# An antibody Fv against an ATP synthase delta/epsilon domain

The binder covers a face of β-strands, together with the loops at its edges, on the ATP synthase F1 complex delta/epsilon subunit N-terminal domain-containing protein from the Parcubacteria group. The sequence used may be just one domain of that protein.

Target: MYLHIYTLAKPVFFEEAQSVRLKTAVGELTILDNHRPLIAPVEKGTITVVDKRGKESTFETEGGTLEVRAGNEVNILAG

Starting Fv: VH: EVQLVESGGGLVQPGGSLRLSCAASGYTISYYETHWVRQAPGKGLEWVARVIPNEGIESYNQKFKGRFTLSVDNSKNTAYLQMNSLRAEDTAVYYCARPKMMWWGQGTLVTVSS VL: DIQMTQSPSSLSASVGDRVTITCRSSQSLLYKGFYDPLHWYQQKPGKAPKLLIYTASILQSGVPSRFSGSGSGTDFTLTISSLQPEDFATYFCSQDYSDPVTFGQGTKVEIK

Backbone model:
């Protein structure tokens, strides 16, 4: 999936990823390839990304918004 | 490595039909958007249509209403643009491209002339 | 439909010059307060377009850092900080905020 993570200051991730894991109001969610479209609030916590090479990266957020779009595109605005 | 290769262009008379192919390699075409974009000689870029096969999403530029149809063959990892009722103004190089149009094929020329 | 208007339609410049190209949309492209789906492409004669900048400001991998994008909403700018011989080409903006995807008319950058 194409994963874009934005902060108010700058983009922090804009590559293809295998997965992204984050906290939402209804629990922890892992987004994989071809996930159904959704928009959800992101809660304070750690965003964990696994890239196409299997490398894990983590990003801290105070909250934000998750958008899963059709066409395998995932956007996160993290505060 | 991602590659897109267009084929199926050629010379056709007005009113005729052509089917363009966009063969994709290095990814699964049905998961992603495939766009068709054309460029008339010496002119700018014009978006034709897009498809996301697994989502059942098709969207067309209204300019081509009813004349152009998208399809995908998952077993061949190939998207198609069926063009009917062709007109001289449809003469252009036709490109296929995927999301944010990051990957473009080399294009296939369609010439519509009597 | 969202119309994209580029300015200028052509320009002449010398190697080393700072070049600025603008793109204006007929309505705001700021998607849900997140980002602007506004993209910049370079096209050389006989070649397919090449993505330079996506979402207004993000430099595509492998594109030289002399290219930058800025702006939000309706007004966007592509800047080449020091023009190089290989940068003589036509530049297009596009939006994929909504269908139909639309392109600017293009800006031809020529050697002076």
């Amino acid at each position: 999936m194409y994963l874009h993570i934005y902060t108010l200051a700058k983009p922090v991730f804009f590559e293809e990823a295998q997965s992204v894991r984050l906290k939402t109001a209804v629990g922890e969610l892992t987004i994989l390839d071809n996930h159904r479209p959704l928009i959800a609030p992101v809660e304070k916590g750690t965003i964990t990304v696994v890239d196409k090479r299997g490398k894990e990266s983590t990003f801290e957020t105070e909250g934000g918004t998750l958008e899963v779009r059709a066409g395998n595109e995932v956007n996160i605005l993290a505060g | 490595e991602v590659q897109l290769v267009e084929s199926g262009g050629g010379l056709v008379q007005p009113g005729g039909s052509l089917r363009l192919s966009c063969a994709a390699s290095g990814y699964t075409i049905s998961y992603y958007e495939t766009h068709w974009v054309r460029q008339a000689p010496g002119k700018g870029l014009e978006w034709v249509a897009r498809v996301i096969p697994n989502e059942g999403i098709e969207s067309y530029n209204q300019k081509f209403k009813g004349r152009f149809t998208l399809s995908v063959d998952n077993s061949k990892n190939t998207a198609y643009l069926q063009m009917n009722s062709l007109r001289a103004e449809d003469t252009a190089v036709y490109y296929c491209a995927r999301p944010k149009m990051m990957w473009w094929g080399q294009g296939t020329l369609v010439t519509v002339s009597s | 439909d969202i119309q994209m208007t580029q300015s200028p339609s052509s320009l002449s410049a010398s190697v080393g010059d700072r070049v600025t190209i603008t793109c204006r949309s007929s309505q705001s492209l700021l998607y849900k307060g997140f980002y602007d789906p506004l993209h910049w492409y370079q096209q050389k004669p006989g070649k397919a377009p090449k993505l330079l900048i996506y979402t207004a400001s993000i430099l595509q991998s492998g594109v030289p850092s002399r290219f930058s994008g800025s702006g939000s909403g309706t007004d966007f700018t592509l800047t080449i900080s020091s023009l190089q011989p290989e940068d003589f080409a036509t530049y297009f903006c596009s939006q994929d905020y909504s269908d139909p995807v639309t392109f600017g008319q293009g800006t031809k950058v020529e050697i002076k």

Binder residues carry H: for the heavy chain or L: for the light chain, and unprefixed residues belong to the target. Numbering runs sequentially along each chain and follows no antibody scheme. Every structure and every change in binding here is a computational prediction, untested by experiment.

At the start, the heavy chain lies over Y2, N34 and the A70–N72 turn, while the light chain spans the strands from F14 to T65. Each candidate is built from, and compared with, the best design so far, called the parent.

## The edge loops and the F14 patch

The first candidate carries H:Y31→Q, in CDR-H1, where the tyrosine rests against N34. The modelled interface is essentially unchanged, and the parent stays. Glutamine only grazes D33, N34, G71 and N72, while neighbouring H:Y32 gains contact with M1 and loses its hydrogen bond to N72. The ring at this position appears dispensable.

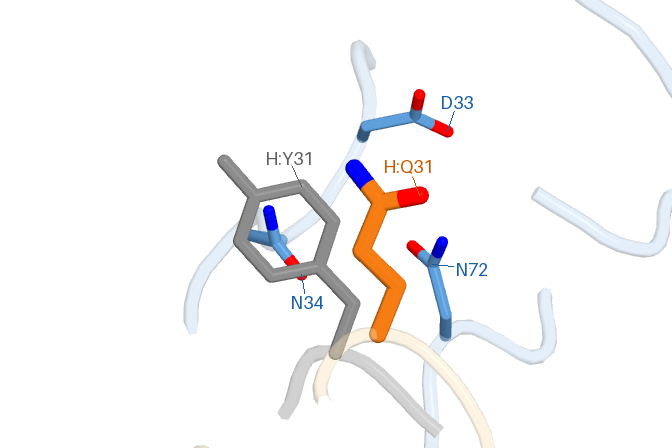
H:Y31→Q near D33, N34 and N72, with the old side chain in gray, the new one in orange and target residues in blue. The close-ups each come from a single predicted structure, whose polar contacts are dashed; the text follows the consensus of the predictions, so the two can differ.

L:Y54→W changes a framework tyrosine that lies against H4 and F14 and hydrogen-bonds to the F14 backbone. The modelled interface deteriorates, so the substitution is dropped. No reliable binding geometry emerges for this candidate. The larger indole may fit poorly here, and it lacks tyrosine's hydroxyl, but there are no contacts to test either idea against.

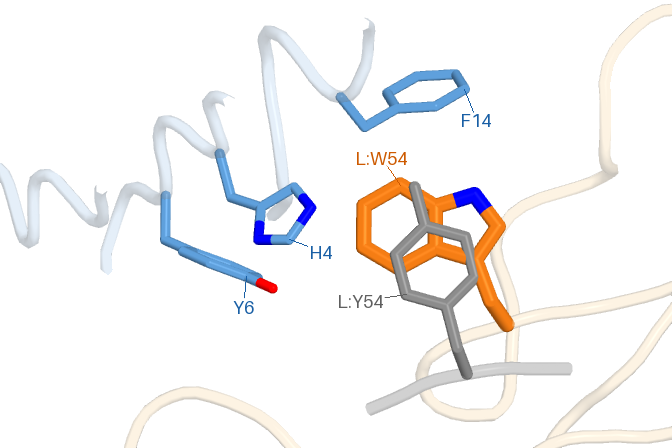
L:Y54→W with target residues H4, Y6 and F14.

Next, H:Y31→T is paired with H:P99→Y. The tyrosine leans on N34, and the CDR-H3 proline has no consistent contact with the target. With this pair the modelled interface improves, and the candidate becomes the parent. H:T31 makes a backbone hydrogen bond to N72, while H:Y99 settles against Y2 and E73 and hydrogen-bonds to the latter. H:Y32 gives up its bond to N72 but lies against M1 and E16, and H:N54 bonds to N34. A smaller residue may let CDR-H1 sit closer, and the new ring may fill unused space, but neither substitution can be credited alone.

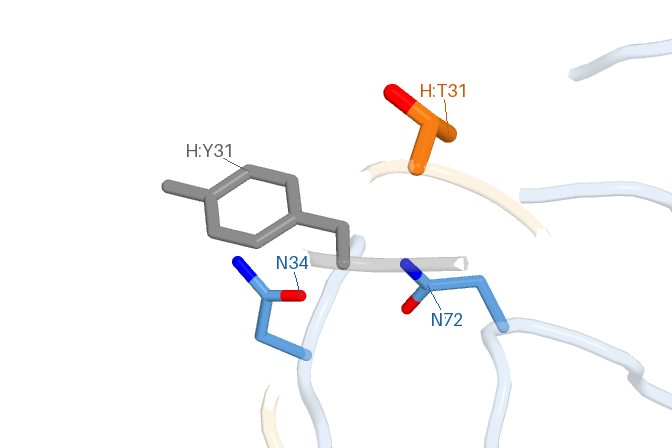
H:Y31→T beside N34 and N72.

In CDR-L2, L:I58→V shortens a side chain that touches P11. The modelled interface holds level, and the parent keeps its isoleucine. Valine reaches both P11 and F14, which suggests that either branched hydrocarbon can cover this nonpolar patch.

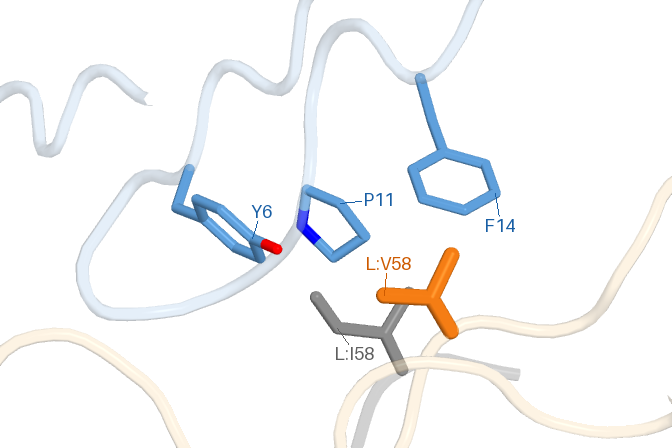
L:I58→V with Y6, P11 and F14.

## Around the strand and turn from E67 to N72

L:Y31→H alters a CDR-L1 tyrosine that hydrogen-bonds to E67 and R69 and also rests on E67. Here the modelled interface improves, and histidine is carried forward. It keeps both hydrogen bonds, and L:F34 gains contact with Y6. Imidazole can both donate and accept, so it plausibly serves an acidic and a basic neighbour while taking up less room.

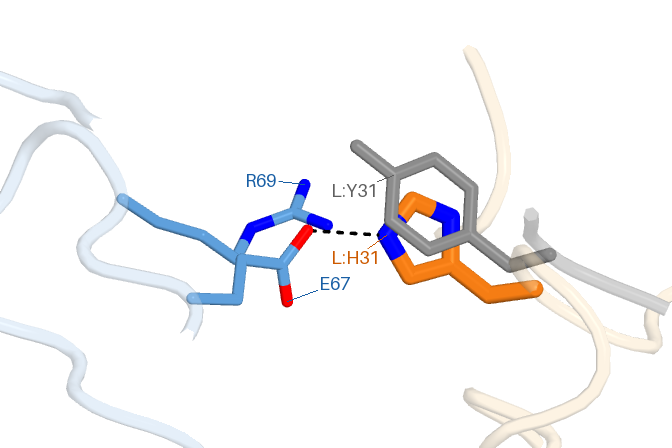
L:Y31→H next to E67 and R69.

CDR-H2 receives H:I52→Y and H:N54→A together. In the parent, the isoleucine touches A70 and the asparagine hydrogen-bonds to N34. The modelled interface shows no clear change, and neither substitution is kept. H:Y52 covers A70 and G71, and H:E55 bonds to the G71 backbone, but H:A54 merely brushes N34. The added contacts may offset the lost hydrogen bond, or both positions may matter little.

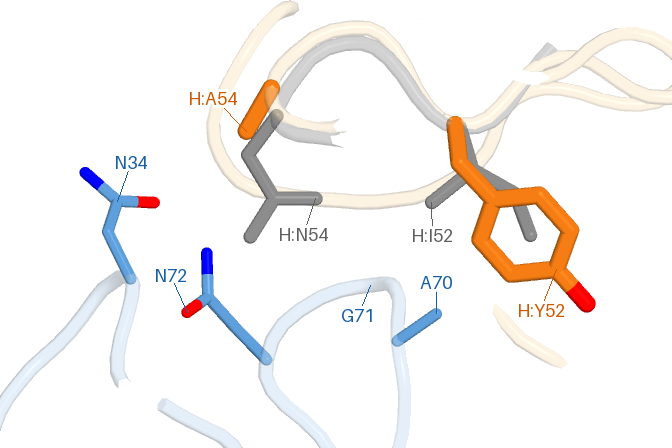
H:I52→Y and H:N54→A near N34, A70, G71 and N72.

## CDR-H3 and CDR-L2

H:R98→N replaces a CDR-H3 arginine that forms a salt bridge with E16 in this parent. The modelled interface deteriorates sharply, and the arginine stays. The candidate cannot be placed on the target with confidence. Asparagine is short and neutral, so losing both reach and positive charge beside E16 is a likely cause, although the arginine could also support the loop's shape.

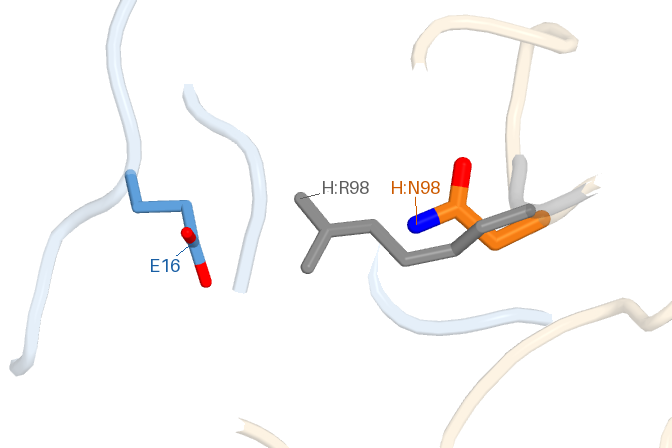
H:R98→N near E16, with the variant overlaid on the parent's pose.

H:M102→K arrives with a second use of L:I58→V. The methionine lies against Y2, and the isoleucine now touches P11 and F14. The modelled interface improves, and both pass into the new parent. Valine keeps the isoleucine's contacts, while lysine only skims Y2. Elsewhere, L:T55 gains a hydrogen bond to Y6 and L:H31 loses its bond to R69. Valine alone made little difference in an earlier parent, which points toward the lysine or the combination, but the lysine's own contacts do not explain the gain.

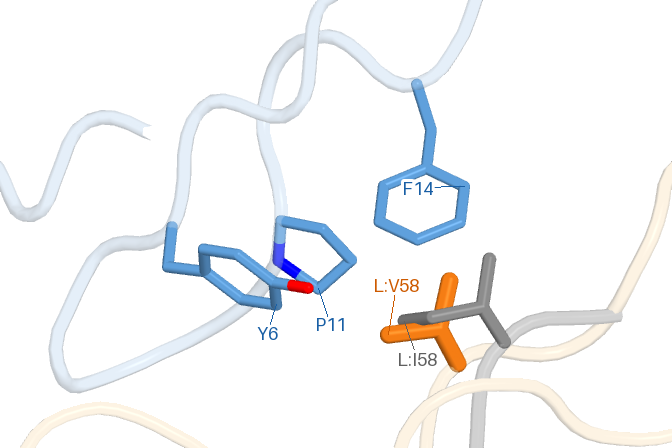
L:I58→V, made alongside H:M102→K, shown with Y6, P11 and F14.

## R69, A70 and the N terminus

L:P37→E changes a CDR-L1 proline that makes no lasting contact with the target. The modelled interface improves, making this candidate the parent. The glutamate forms a salt bridge with R69, and L:H31 now lies against that arginine. L:F34 shifts onto E67 and away from Y6, N75 and I76. The likely benefit is that a previously idle position now supplies an opposite charge for R69.

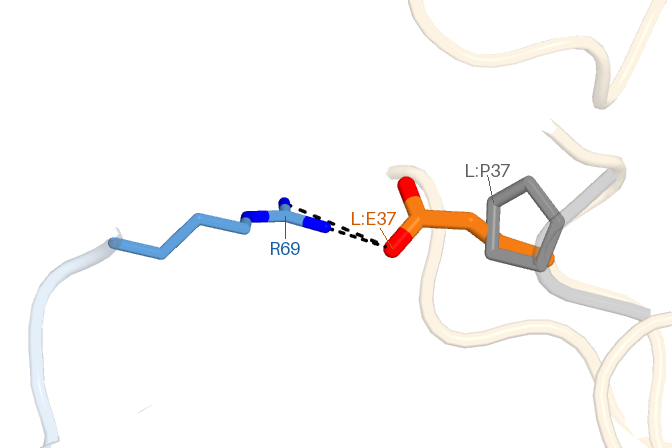
L:P37→E and target residue R69.

The following candidate combines H:E55→Y and H:W103→M. The CDR-H2 glutamate touches A70 and hydrogen-bonds to the G71 backbone, and the tryptophan at the end of CDR-H3 just reaches Y2. A large deterioration of the modelled interface follows, and the pair is discarded. H:Y55 spreads over N34, P37, A70 and G71 and bonds to the backbone of target H35, while H:M103 has no persistent target contact. In the light chain, L:K32 gains a salt bridge with E67, but the bonds from L:Y35 to E67 and from L:T55 to Y6 disappear. These distant changes suggest that the Fv sits differently, though this candidate cannot show which substitution is responsible.

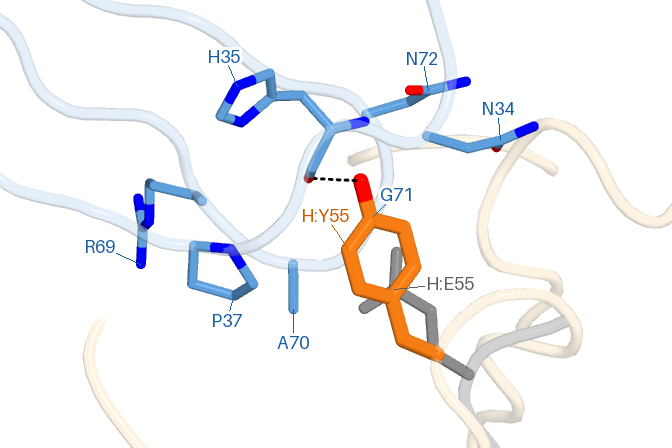
H:E55→Y among N34, H35, P37, A70 and G71.

H:Y32→F is tested with L:S61→M. The CDR-H1 tyrosine nestles among M1, Y2, E16 and N72, hydrogen-bonding to the M1 backbone and to E16. The serine has only marginal contact with E15. The modelled interface deteriorates, leaving the parent in place. Phenylalanine still touches M1, E16 and N72 but loses the hydrogen bonds and the Y2 contact, although H:K102 picks up a bond to Y2. L:M61 is as peripheral as the serine. The missing hydroxyl is the likelier cause, but it is not tested alone.

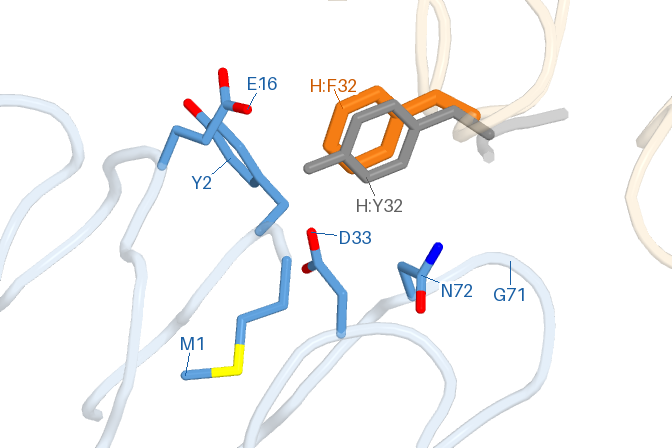
H:Y32→F with M1, Y2, E16 and N72.

H:T31→R and H:Y32→I change adjacent positions. The threonine makes a backbone hydrogen bond to N72, and the tyrosine has the same contacts with M1, Y2, E16 and N72. The modelled interface deteriorates severely, and neither is retained. H:R31 preserves the backbone bond, but H:I32 no longer engages the target. Together with the phenylalanine candidate, this suggests that the site wants both a ring and a hydroxyl, though a cost from the arginine cannot be excluded.

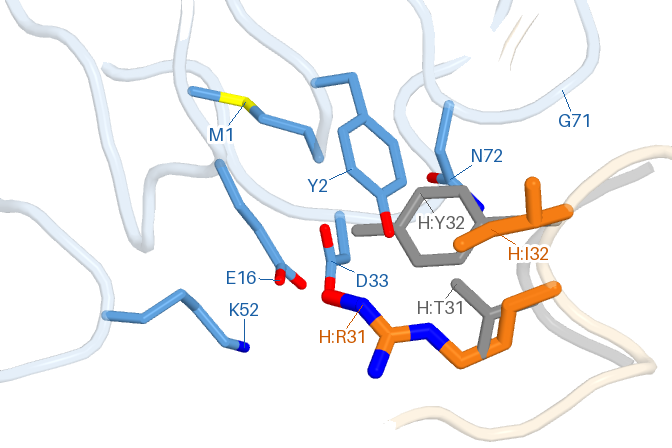
H:Y32→I and H:T31→R near M1, Y2, E16 and N72.

## The strand face and the base of CDR-H3

H:M101→F accompanies L:Y35→W. The methionine has no regular target contact, whereas the CDR-L1 tyrosine rests on Y6 and N75 and hydrogen-bonds to E67, R69 and N75. The modelled interface deteriorates greatly, so the parent stands. Tryptophan still lies on Y6 and N75 but makes none of those hydrogen bonds, and H:F101 remains out of contact. Loss of the hydroxyl's polar network is a plausible reason, although the phenylalanine could also disturb CDR-H3.

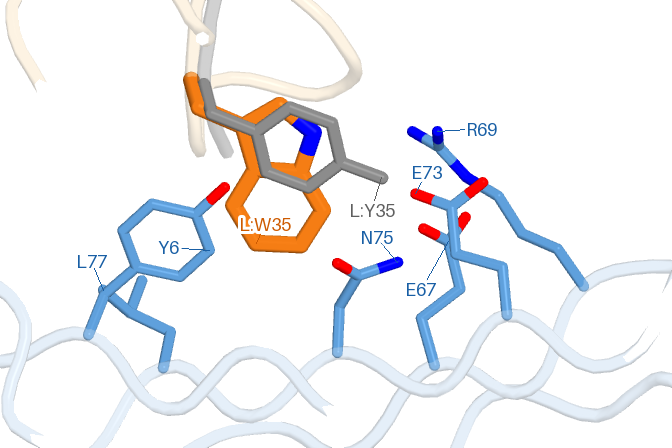
L:Y35→W with Y6, E67, R69 and N75.

H:W103→I, made on its own, replaces the tryptophan that only just touches Y2. The modelled interface deteriorates sharply, and tryptophan is kept. Isoleucine makes no stable target contact. L:K32 again pairs with E67, while L:Y35 loses its bonds to E67 and N75 and L:T55 its bond to Y6. The faint Y2 contact hardly explains so large an effect. This conserved tryptophan normally sits between the heavy and light domains, so it probably holds them in register. That would also fit the similar light-chain changes in the candidate carrying H:M103.

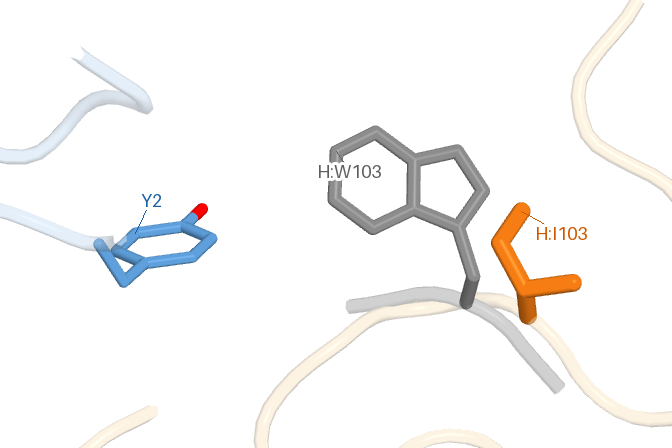
H:W103→I near Y2.

In CDR-L2, L:T55→V replaces a threonine that both touches Y6 and hydrogen-bonds to it. The modelled interface deteriorates, and the threonine remains. Valine keeps the contact but cannot form the bond. Because the two side chains are nearly the same shape, the hydroxyl is very likely what matters.

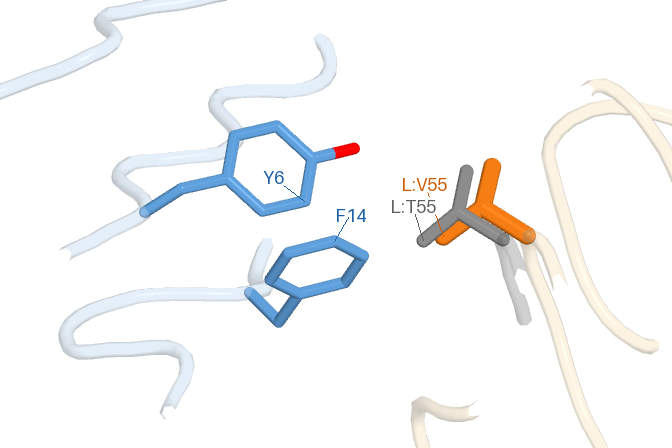
L:T55→V beside Y6 and F14.

H:I52→L is combined with L:F34→V. The isoleucine sits against A70, and the CDR-L1 phenylalanine spans T65, E67 and L77. The modelled interface deteriorates by a wide margin, and the parent is unchanged. H:L52 touches A70 and G71, L:V34 reaches only L77, and H:Y32 loses contact with Y2. Since an earlier candidate tolerated tyrosine at H:52, the shrunken coverage at L:34 is the stronger suspect, though the two effects are not separated.

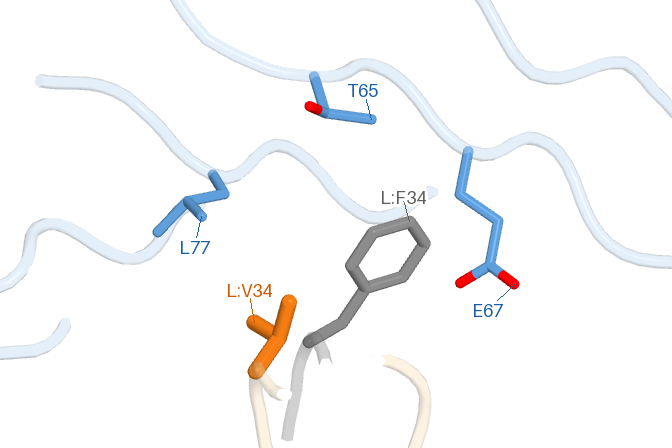
L:F34→V with T65, E67 and L77.

## What this surface wants

The best design is the parent formed by adding L:P37→E. It also carries H:Y31→T, H:P99→Y, H:M102→K, L:Y31→H and L:I58→V. Its modelled interface improves greatly on the starting one and is predicted with confidence.

Final Fv: VH: EVQLVESGGGLVQPGGSLRLSCAASGYTISTYETHWVRQAPGKGLEWVARVIPNEGIESYNQKFKGRFTLSVDNSKNTAYLQMNSLRAEDTAVYYCARYKMKWWGQGTLVTVSS VL: DIQMTQSPSSLSASVGDRVTITCRSSQSLLHKGFYDELHWYQQKPGKAPKLLIYTASVLQSGVPSRFSGSGSGTDFTLTISSLQPEDFATYFCSQDYSDPVTFGQGTKVEIK

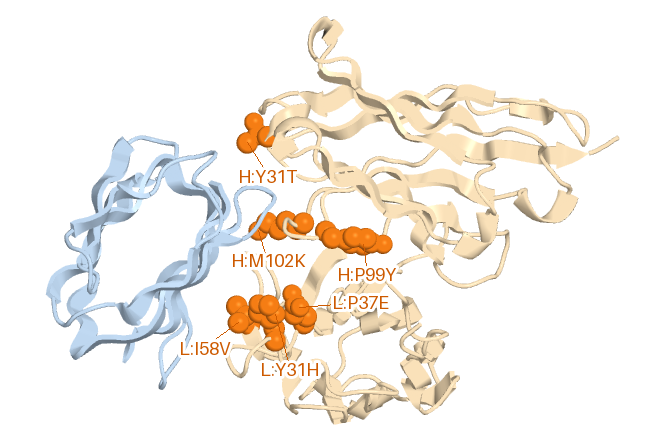
The final complex, with the target in pale blue, the binder in pale orange and side chains that differ from the start as orange spheres.

On the strand face, the predictions favor polar groups matched to the target's own. These are an acid at L:37 for R69, a compact histidine at L:31 beside E67 and R69, and a threonine hydroxyl at L:55 for Y6. They also appear to favor tyrosine at L:35, bonding to E67, R69 and N75. The less polar patches suit tyrosine at L:54 against H4 and F14, probably a broad ring at L:34 over T65 and L77, and either valine or isoleucine at L:58.

Near the N terminus, the predictions favor tyrosine at H:32 and arginine at H:98, which bonds to Y2 in the final model and pairs with E16 in an earlier one. H:K100 supplies a salt bridge to E73, although it is never varied. H:T31, H:Y99 and H:K102 belong to favored combinations, but their separate contributions are uncertain, and H:Y99 and H:K102 make no steady target contact in the final model.

The predictions argue against removing hydroxyls that make hydrogen bonds, swapping the contacting tyrosines L:Y35 and L:Y54 for tryptophan, and replacing H:R98 with a short neutral residue. They also favor leaving H:W103 alone, since a residue that scarcely meets the target may still position the ones that do.